Editing a minibinder against shikimate kinase

The target is shikimate kinase from Bacteroidota, an enzyme that phosphorylates shikimate on the way to the aromatic amino acids.

Target sequence: MSKNIFLVGFMGCGKTTIGSLLAQKLNYNFIDTDEEIEKQGQLSIIDLFKEKGEQSFREHETEILQQILINENSAVIATGGGMPCFYENMEKMLREGFVIYLKCTPEEIAKRVAGKNSRPLLNTSDNIIGHIQKMLSLRENIYSKAHFITDASGRQTQEVLNNIYDWWQKQKI

Starting binder, 81 residues: MDAEKLLKQLKKASDPEEILLIMVVIDDLDNYEDVKKVAGKNKGEFKKQIEFFGAILEAYKKRGNPDYEYYYKIYKKYILN

Predicted structure:
């Protein structure tokens, strides 16, 4: 009996990269909710925000979730960073599938956004890290409700994927 | 970090929080003028991203986000052209 797998977490924690690789490994469909919103609305998220506001965007996120729950039973879903935090989305995902939180430290998120491959933290100011901490603190309580929390900070993509896969295998039965 | 790389990351971002964070990075690294110079060759895409930044700030203002004034100071640098 298969269940959908929802990846939650802050931007930069690898939801799309890990999600697509996990879907490939499981022979599951891969769905990115931001892409689905844009496809169905025929508007970029930018244009949706500008023309119809944040509430409309968050409503579209909820509508996409409902469509996934109706139409899919073997998909890995990369959710937008805010999607779990609005309406009853997290509750629905927890009830209807497996939810995995890809957790990153503020320092790791800063490094990934800055794109630096040398001296990264020497040039990353406490101001950037502090802002990430604030942004994350608004969402951490929701993300932490996930069935499985795995640390993506400073780890290779394959290691994170293996941790998820090992956990998932224990859920089969 | 070179201005072209930051502009490329900005163009790829669709998550509102990603846009905000990239703008903070540009401001903190004092790369604003270099990004503007590079963007001048691709003016339409950069302007679109700044408009998105503005729309996100309006949403933050409506929700009473305590960091609105901080982001608005950054935003003003881009709309003063």
């Amino acid at each position: 009996m298969s269940k959908n797998i929802f990846l939650v977490g802050f931007m930069g924690c690898g939801k799309t990269t890990i999600g697509s690789l996990l879907a490939q490994k499981l022979n599951y469909n891969f769905i990115d909710t931001d892409e689905e919103i844009e496809k169905q609305g025929q508007l970029s998220i930018i244009d949706l925000f500008k023309e119809k506001g944040e509430q409309s965007f968050r409503e579209h996120e909820t509508e996409i979730l409902q469509q996934i729950l109706i139409n899919e039973n073997s998909a890995v879903i990369a959710t937008g960073g805010g999607m779990p935090c609005f309406y009853e989305n997290m509750e629905k995902m927890l009830r209807e599938g497996f939810v995995i939180y890809l957790k990153c430290t503020p320092e790791e998120i800063a490094k990934r956004v800055a794109g630096k491959n040398s001296r990264p933290l020497l040039n990353t100011s406490d101001n950037i890290i502090g802002h990430i901490q604030k942004m994350l603190s608004l969402r951490e309580n929701i993300y932490s409700k996930a069935h499985f929390i795995t640390d993506a900070s400073g780890r290779q993509t394959q290691e994170v994927l293996n941790n998820i896969y090992d956990w998932w295998q224990k859920q089969k039965i | 970090m070179d201005a072209e790389k930051l502009l490329k990351q900005l163009k790829k971002a669709s998550d509102p929080e990603e846009i905000l964070l990239i703008m903070v990075v540009i401001d903190d690294l004092d790369n604003y003028e270099d990004v503007k110079k590079v963007a001048g060759k691709n003016k339409g895409e950069f302007k679109k991203q700044i408009e998105f930044f503005g729309a996100i700030l309006e949403a933050y203002k409506k929700r009473g986000n305590p960091d609105y004034e901080y982001y608005y100071k950054i935003y003003k640098k881009y709309i003063l052209n």

The site combines hydrophobic target residues, including Met11, Phe49, Ile128 and Met135, with charged ones such as Glu54, Arg58 and Arg139. The binder meets it mainly through helices 2 and 4. All structures and binding effects here are computed predictions, not laboratory measurements.

Each trial edits the best design so far and is compared with it. Edited residues belong to the binder, and the partners they touch belong to the target.

Trial 1. Asp28Asn + Phe52Leu. Asp28, in helix 2, hydrogen bonds to Ser125 and rests on Ile128; Phe52, in helix 4, packs against Ile46 and Phe49. Predicted affinity is about the same, so the starting design stays. Asn28 bonds to Thr124 and Asn127, and Leu52 keeps the phenylalanine's partners, so each probably fills a similar role.

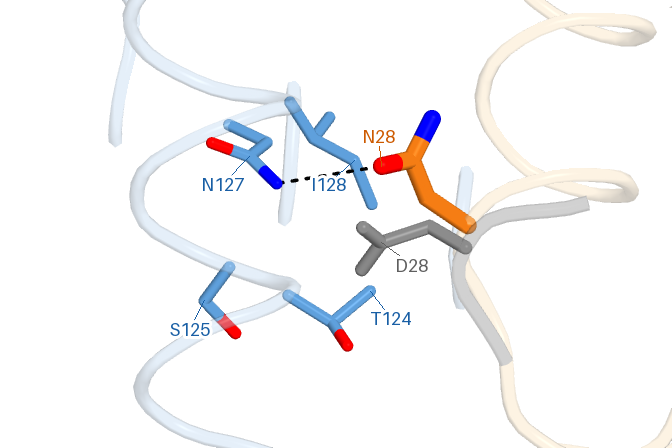
Asp28Asn near target Thr124, Ser125, Asn127 and Ile128, with the old side chain gray, the new one orange and target residues blue. Only one of the repeated predictions is pictured each time, with dashes for its possible hydrogen bonds; the text follows the consensus of the predictions, so the two can differ.

Trial 2. Tyr70Phe. In helix 5, Tyr70 hydrogen bonds to Asn127 and lies against His131. The predicted effect is neutral, and the edit is dropped. Phe70 keeps the packing while binder Tyr71 gains a bond to His131, suggesting that the lost hydroxyl is dispensable.

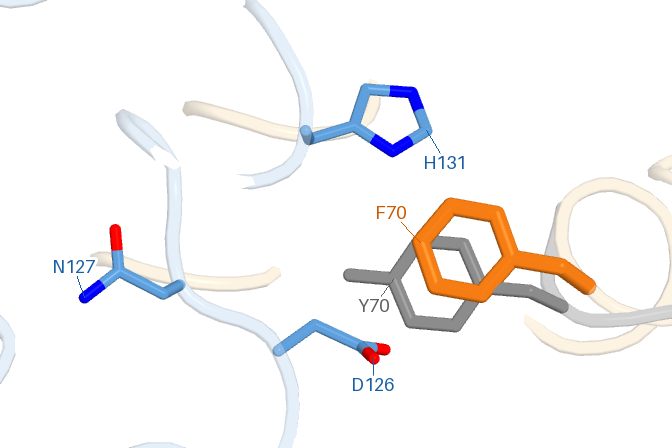
Tyr70Phe near target Asp126, Asn127 and His131.

Trial 3. Phe52Lys. This replaces the ring that sits on Ile46 and Phe49. Predicted affinity holds level, and Phe52 stays. Lys52 touches only Ile46, where its long carbon chain may partly stand in for the ring.

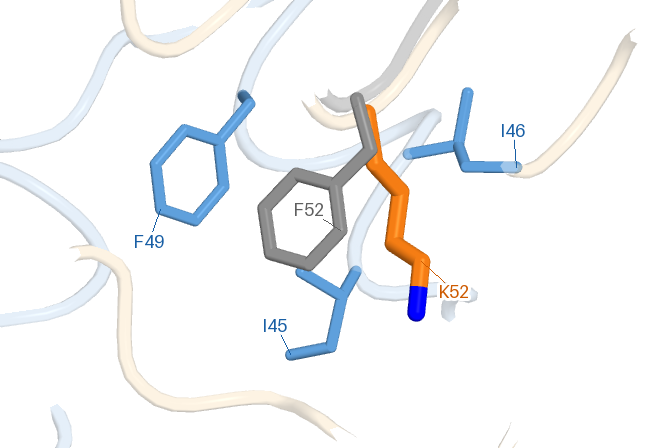
Phe52Lys near target Ile45, Ile46 and Phe49.

Trial 4. Val24Pro + Lys48Glu. Val24, in helix 2, grazes Asn127 and Ile128, while Lys48, in helix 4, just reaches Ile46 and Asp47. Predicted affinity falls sharply, and both edits are discarded. No reliable bound arrangement emerges. Proline may disrupt helix 2, and glutamate may repel Asp47, but the trial cannot separate these effects.

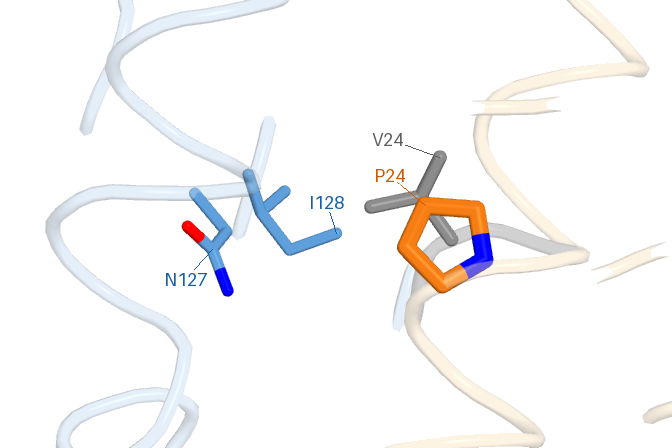
Val24Pro near target Asn127 and Ile128.

Trial 5. Glu17Met + Arg63Lys. Glu17, in helix 2, forms salt bridges with Arg58 and Arg139 and packs on Met135 and Arg139. Arg63, in helix 4, pairs with Glu54. The predicted effect is positive, and both edits are carried forward. Met17 nestles among Phe10, Met135, Leu138 and Arg139, while Lys63 preserves the Glu54 bridge. This largely hydrophobic pocket may suit methionine better than a charge, though neither edit is tested alone.

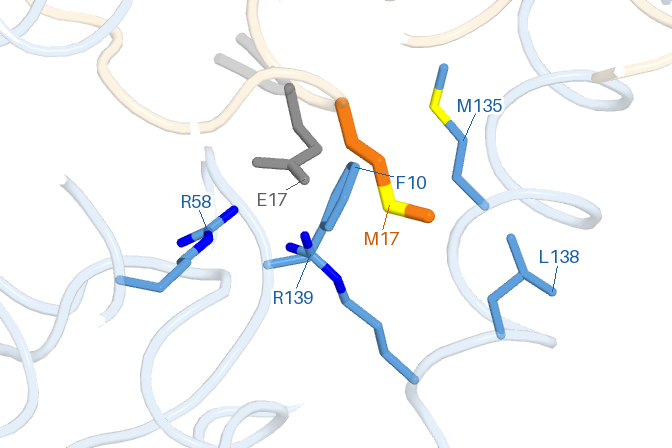
Glu17Met near target Phe10, Arg58, Met135, Leu138 and Arg139.

Trial 6. Asn31Phe. Asn31, in helix 3, has no lasting contact with the target. Predicted affinity rises, and Phe31 joins the best design so far. The ring packs on Arg119, and binder Gln9 gains a hydrogen bond to the Val113 backbone. Aromatic rings sit well against arginine, which may explain the gain.

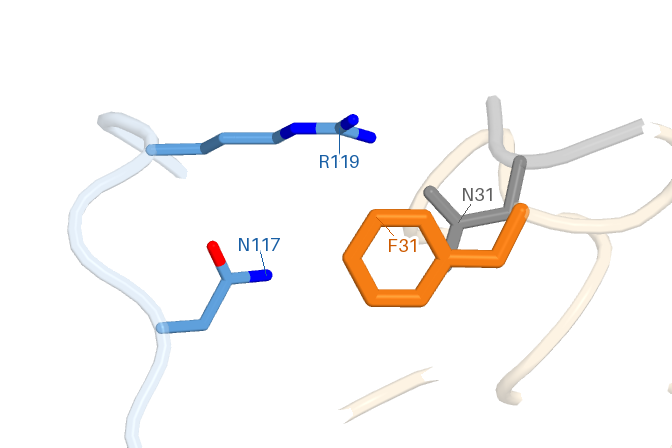
Asn31Phe near target Asn117 and Arg119.

Trial 7. Lys48Gln. Lys48 only brushes Ile46 at this stage. The prediction hardly moves, so lysine stays. Gln48 makes the same glancing contact, suggesting that a positive charge is not required here.

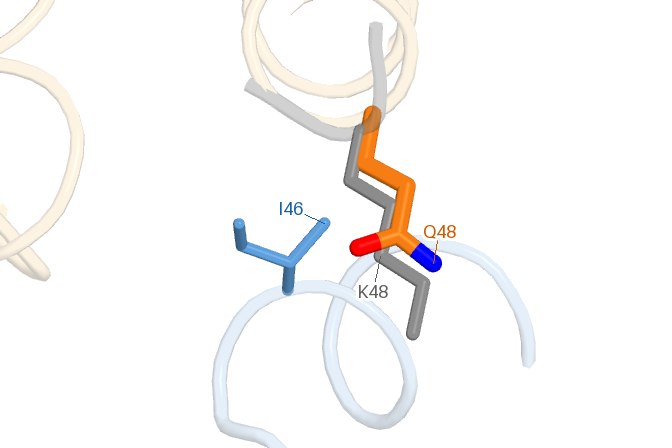
Lys48Gln near target Ile46.

Trial 8. Lys12Gln. In helix 1, Lys12 hydrogen bonds to Thr16. Predicted affinity is essentially unchanged, and the edit is set aside. Gln12 finds no regular partner, and binder Gln9 loses its bond to Val113, so neither bond seems to contribute much.

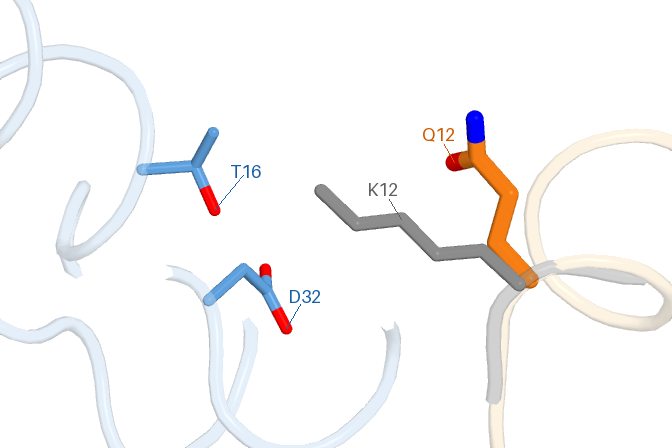
Lys12Gln near target Thr16 and Asp32.

Trial 9. Glu18Arg + Phe52Leu. Glu18, in helix 2, packs on Met11, and Phe52 covers Ile46 and Phe49. The predicted effect is strongly negative, and neither edit is kept. The binder has no dependable placement on the target. Since Leu52 is tolerated in trial 1, the bulky, oppositely charged Arg18 is the likelier cause.

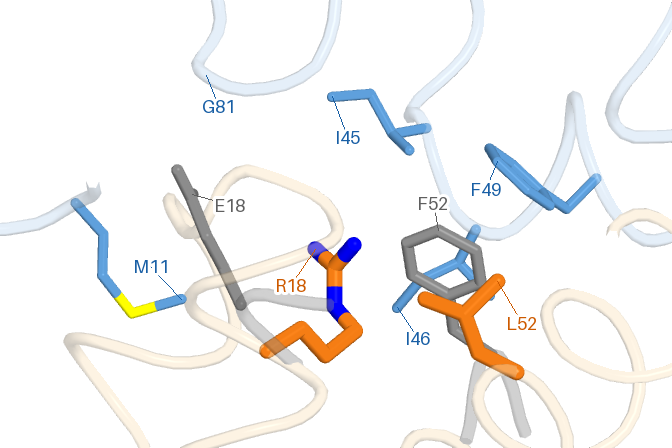
Phe52Leu + Glu18Arg near target Met11, Ile45, Ile46, Phe49 and Gly81.

Trial 10. Tyr70Lys. This exchanges the ring that bonds to Asn127 and packs on His131. There is no clear change in predicted affinity, and tyrosine stays. Lys70 loses these contacts and approaches the like-charged Lys134, while binder Tyr71 settles on Met135. As in trial 2, the neighboring tyrosine may compensate.

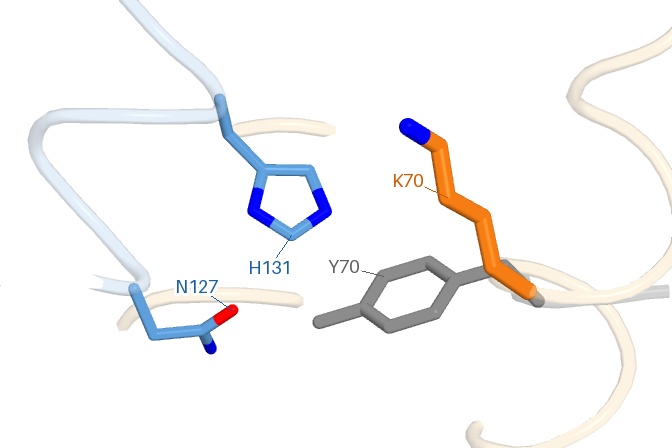
Tyr70Lys near target Asn127 and His131.

Trial 11. Asp2Trp + Gln9Leu + Glu18Leu. Asp2, in the opening loop, skims Ala114, Gly115 and Lys116. Gln9, in helix 1, packs on Val113 and bonds to its backbone, and Glu18 lies on Met11. Predicted affinity falls steeply, and all three are dropped. Trp2 reaches Asn117 and the leucines retain the old packing, but Leu9 cannot make the side-chain hydrogen bond. Binder Asp15 also loses its links to Arg58 and Gly82, and binder Lys5 its bond to Arg112. These polar losses may outweigh the added hydrophobic surface, with no single edit clearly responsible.

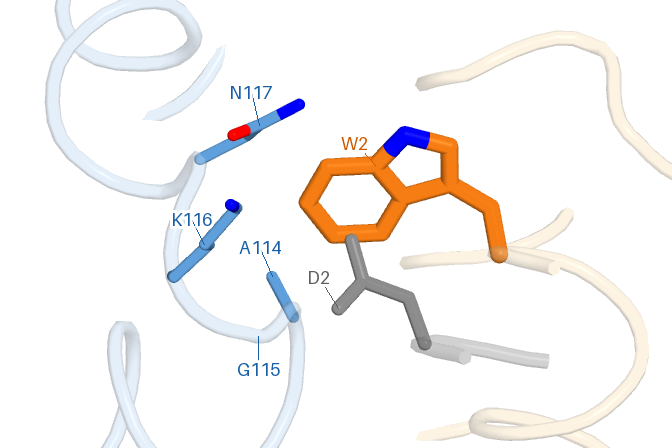
Asp2Trp near target Ala114, Gly115, Lys116 and Asn117.

Trial 12. Ile19Val + Ala59Leu + Lys63Arg. Neither Ile19, in helix 2, nor Ala59, in helix 4, steadily touches the target; Lys63 pairs with Glu54. Predicted affinity rises, and all three edits enter the best design so far. Val19 still has no partner, Leu59 packs on Glu54, and the restored Arg63 keeps the salt bridge. Binder Asp2 also gains a bond to the Asn117 backbone. Leucine's longer reach is a plausible reason, but the credit belongs to the set.

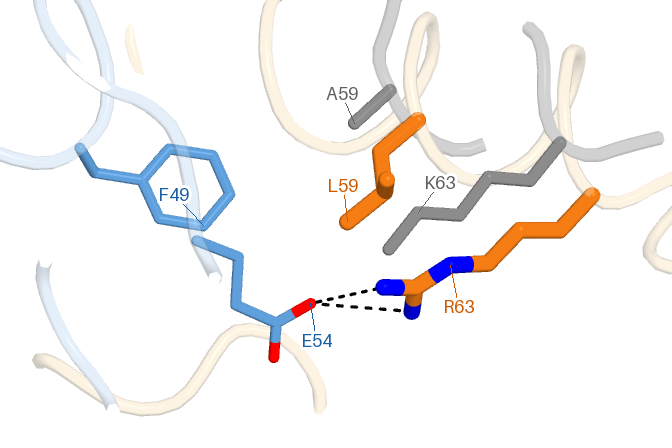
Lys63Arg + Ala59Leu near target Phe49 and Glu54.

Trial 13. Ile22Tyr + Asp28Asn + Leu59Tyr. Ile22, in helix 2, packs on Met11; Asp28 bonds to Ser125 and Asn127 and touches Ile128; Leu59 rests on Glu54. The predicted effect is large and negative, so the set is rejected. Tyr22 stays on Met11, Tyr59 adds Phe49, and Asn28 shifts toward Leu122 and Asn123. Binder Glu18 ends up near the like-charged Asp34, and binder Asp2 loses Gly115 and Asn117. With Asn28 tolerated in trial 1, the larger rings may be pushing the binder out of position.

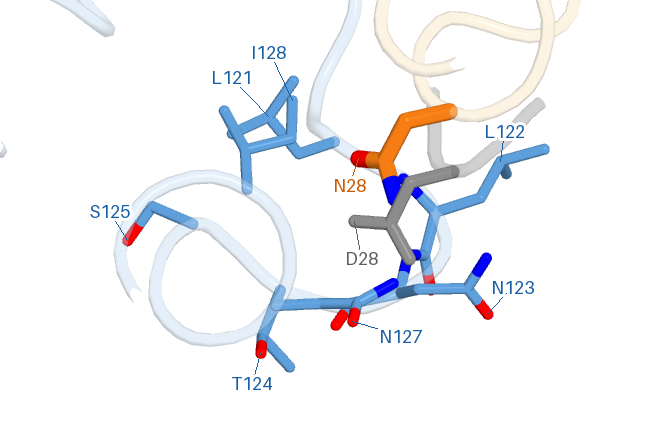
Asp28Asn near target Leu121, Leu122, Asn123, Thr124, Ser125, Asn127 and Ile128.

Trial 14. Asp28Leu. This replaces the carboxylate that bonds to Ser125 and Asn127. Predicted affinity falls a long way, and Asp28 stays. Leu28 packs on Leu121 and Ile128 but loses the hydrogen bonds, while binder Val25 slips off Ile128 and binder Asp15 loses Gly82. Taken with trial 1, this suggests that the position needs a polar group, though not necessarily a charge.

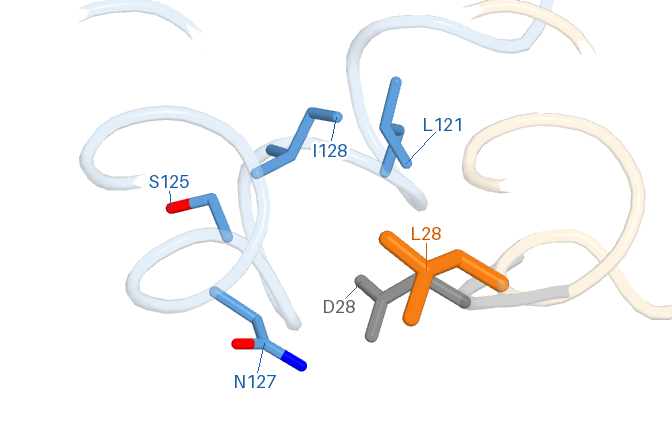
Asp28Leu near target Leu121, Ser125, Asn127 and Ile128.

Trial 15. Lys5Ser. In helix 1, Lys5 bonds to the Arg112 backbone and packs on Gly115. The predicted effect is negligible, and lysine is retained. Ser5 makes no lasting contact, while binder Phe31 reaches Ser118 and binder Leu59 reaches Phe49. The lysine's contacts appear to be expendable.

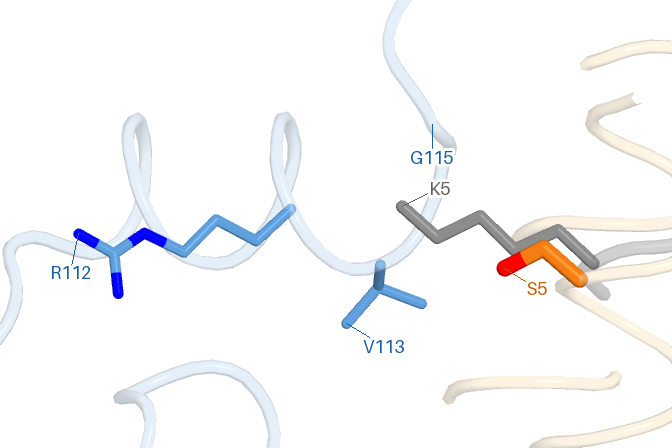
Lys5Ser near target Arg112, Val113 and Gly115.

Trial 16. Leu6Met + Lys48Arg. Leu6, in helix 1, packs on Val113, and Lys48 now forms a salt bridge with Asp47. Predicted affinity stays about level, and neither edit is adopted. Met6 moves to Ala114, and Arg48 keeps the bridge while adding a bond to Ser44. Both swaps preserve the side chain's character, which probably limits their effect.

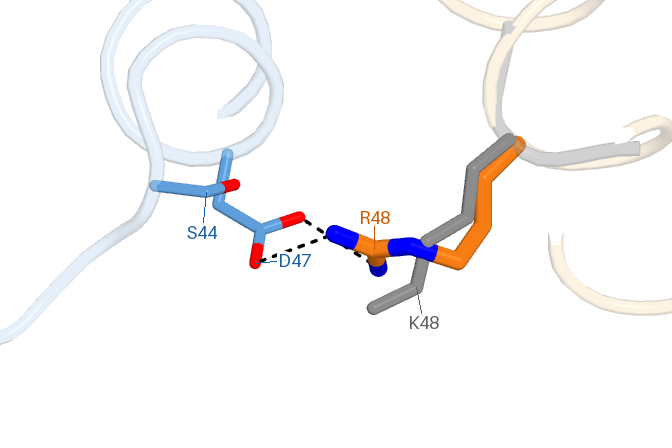
Lys48Arg near target Ser44 and Asp47.

Trial 17. Lys5Glu. This reverses the charge of the residue touching Arg112 and Gly115. Little changes in the prediction, so Lys5 remains. Like serine, Glu5 has no steady partner, reinforcing the inference that this position contributes little.

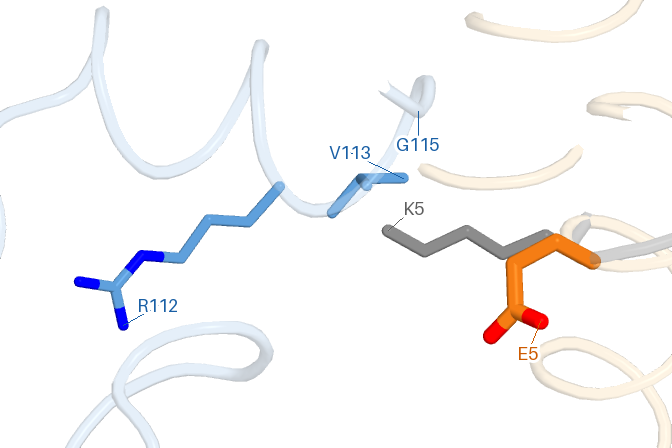
Lys5Glu near target Arg112, Val113 and Gly115.

Trial 18. Leu20Phe. Leu20, in helix 2, now makes only slight contact with Met135. The predicted effect is negative, and leucine is kept. Phe20 touches Met135 no better, and packing is lost at binder Lys5, Glu51 and Ala55. The ring may shift the binder's helices, but its own contacts do not explain the decline.

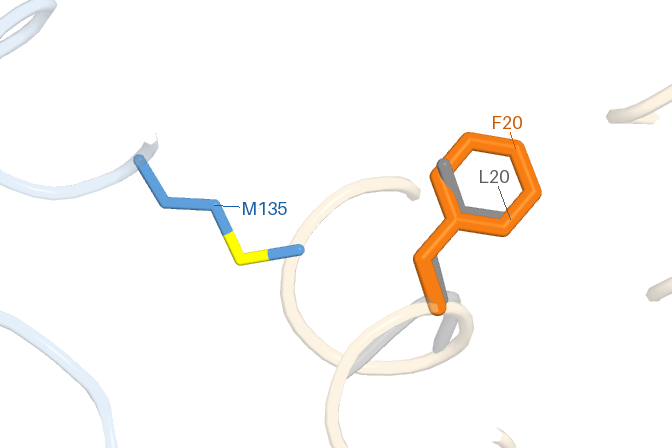
Leu20Phe near target Met135.

The best design overall comes from trial 12. It differs from the start by Glu17Met + Ile19Val + Asn31Phe + Ala59Leu, with position 63 back at arginine. Its predicted affinity is far higher, and its interface is modelled with confidence.

Final binder: MDAEKLLKQLKKASDPMEVLLIMVVIDDLDFYEDVKKVAGKNKGEFKKQIEFFGAILELYKKRGNPDYEYYYKIYKKYILN

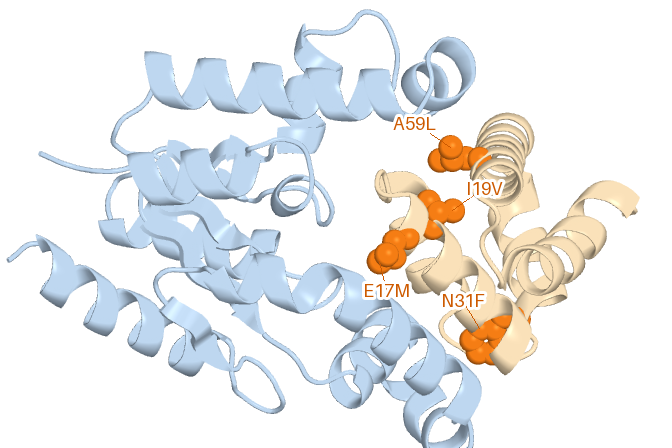
The whole final complex, with the target pale blue, the binder pale orange and side chains that differ from the start as orange spheres.

For this target, the predictions favor a hydrophobic face on binder helix 2, with Met17, Leu21, Ile22, Val25 and Leu29 covering the target's Phe10, Met11, Leu121, Ile128, Ile132 and Met135. Polar anchors flank it: binder Asp15 against target Arg58, Arg139 and Gly82, and a hydrogen-bonding residue at binder position 28 facing target Ser125 and Asn127. Helix 4 covers target Phe49 and meets target Glu54 through Leu59 and a positive charge at 63. Phenylalanine is favored at binder position 31, although its contact with target Arg119 is not a steady feature of the final model.

Binder positions 5, 12, 52 and 70 accept the changes tried alone, and 48 accepts glutamine or arginine. The predictions argue against leucine at 28 and phenylalanine at 20. On weaker evidence from combined edits, they also discourage replacing Glu18, putting proline in helix 2 or glutamate at 48, and placing tyrosines at 22 and 59.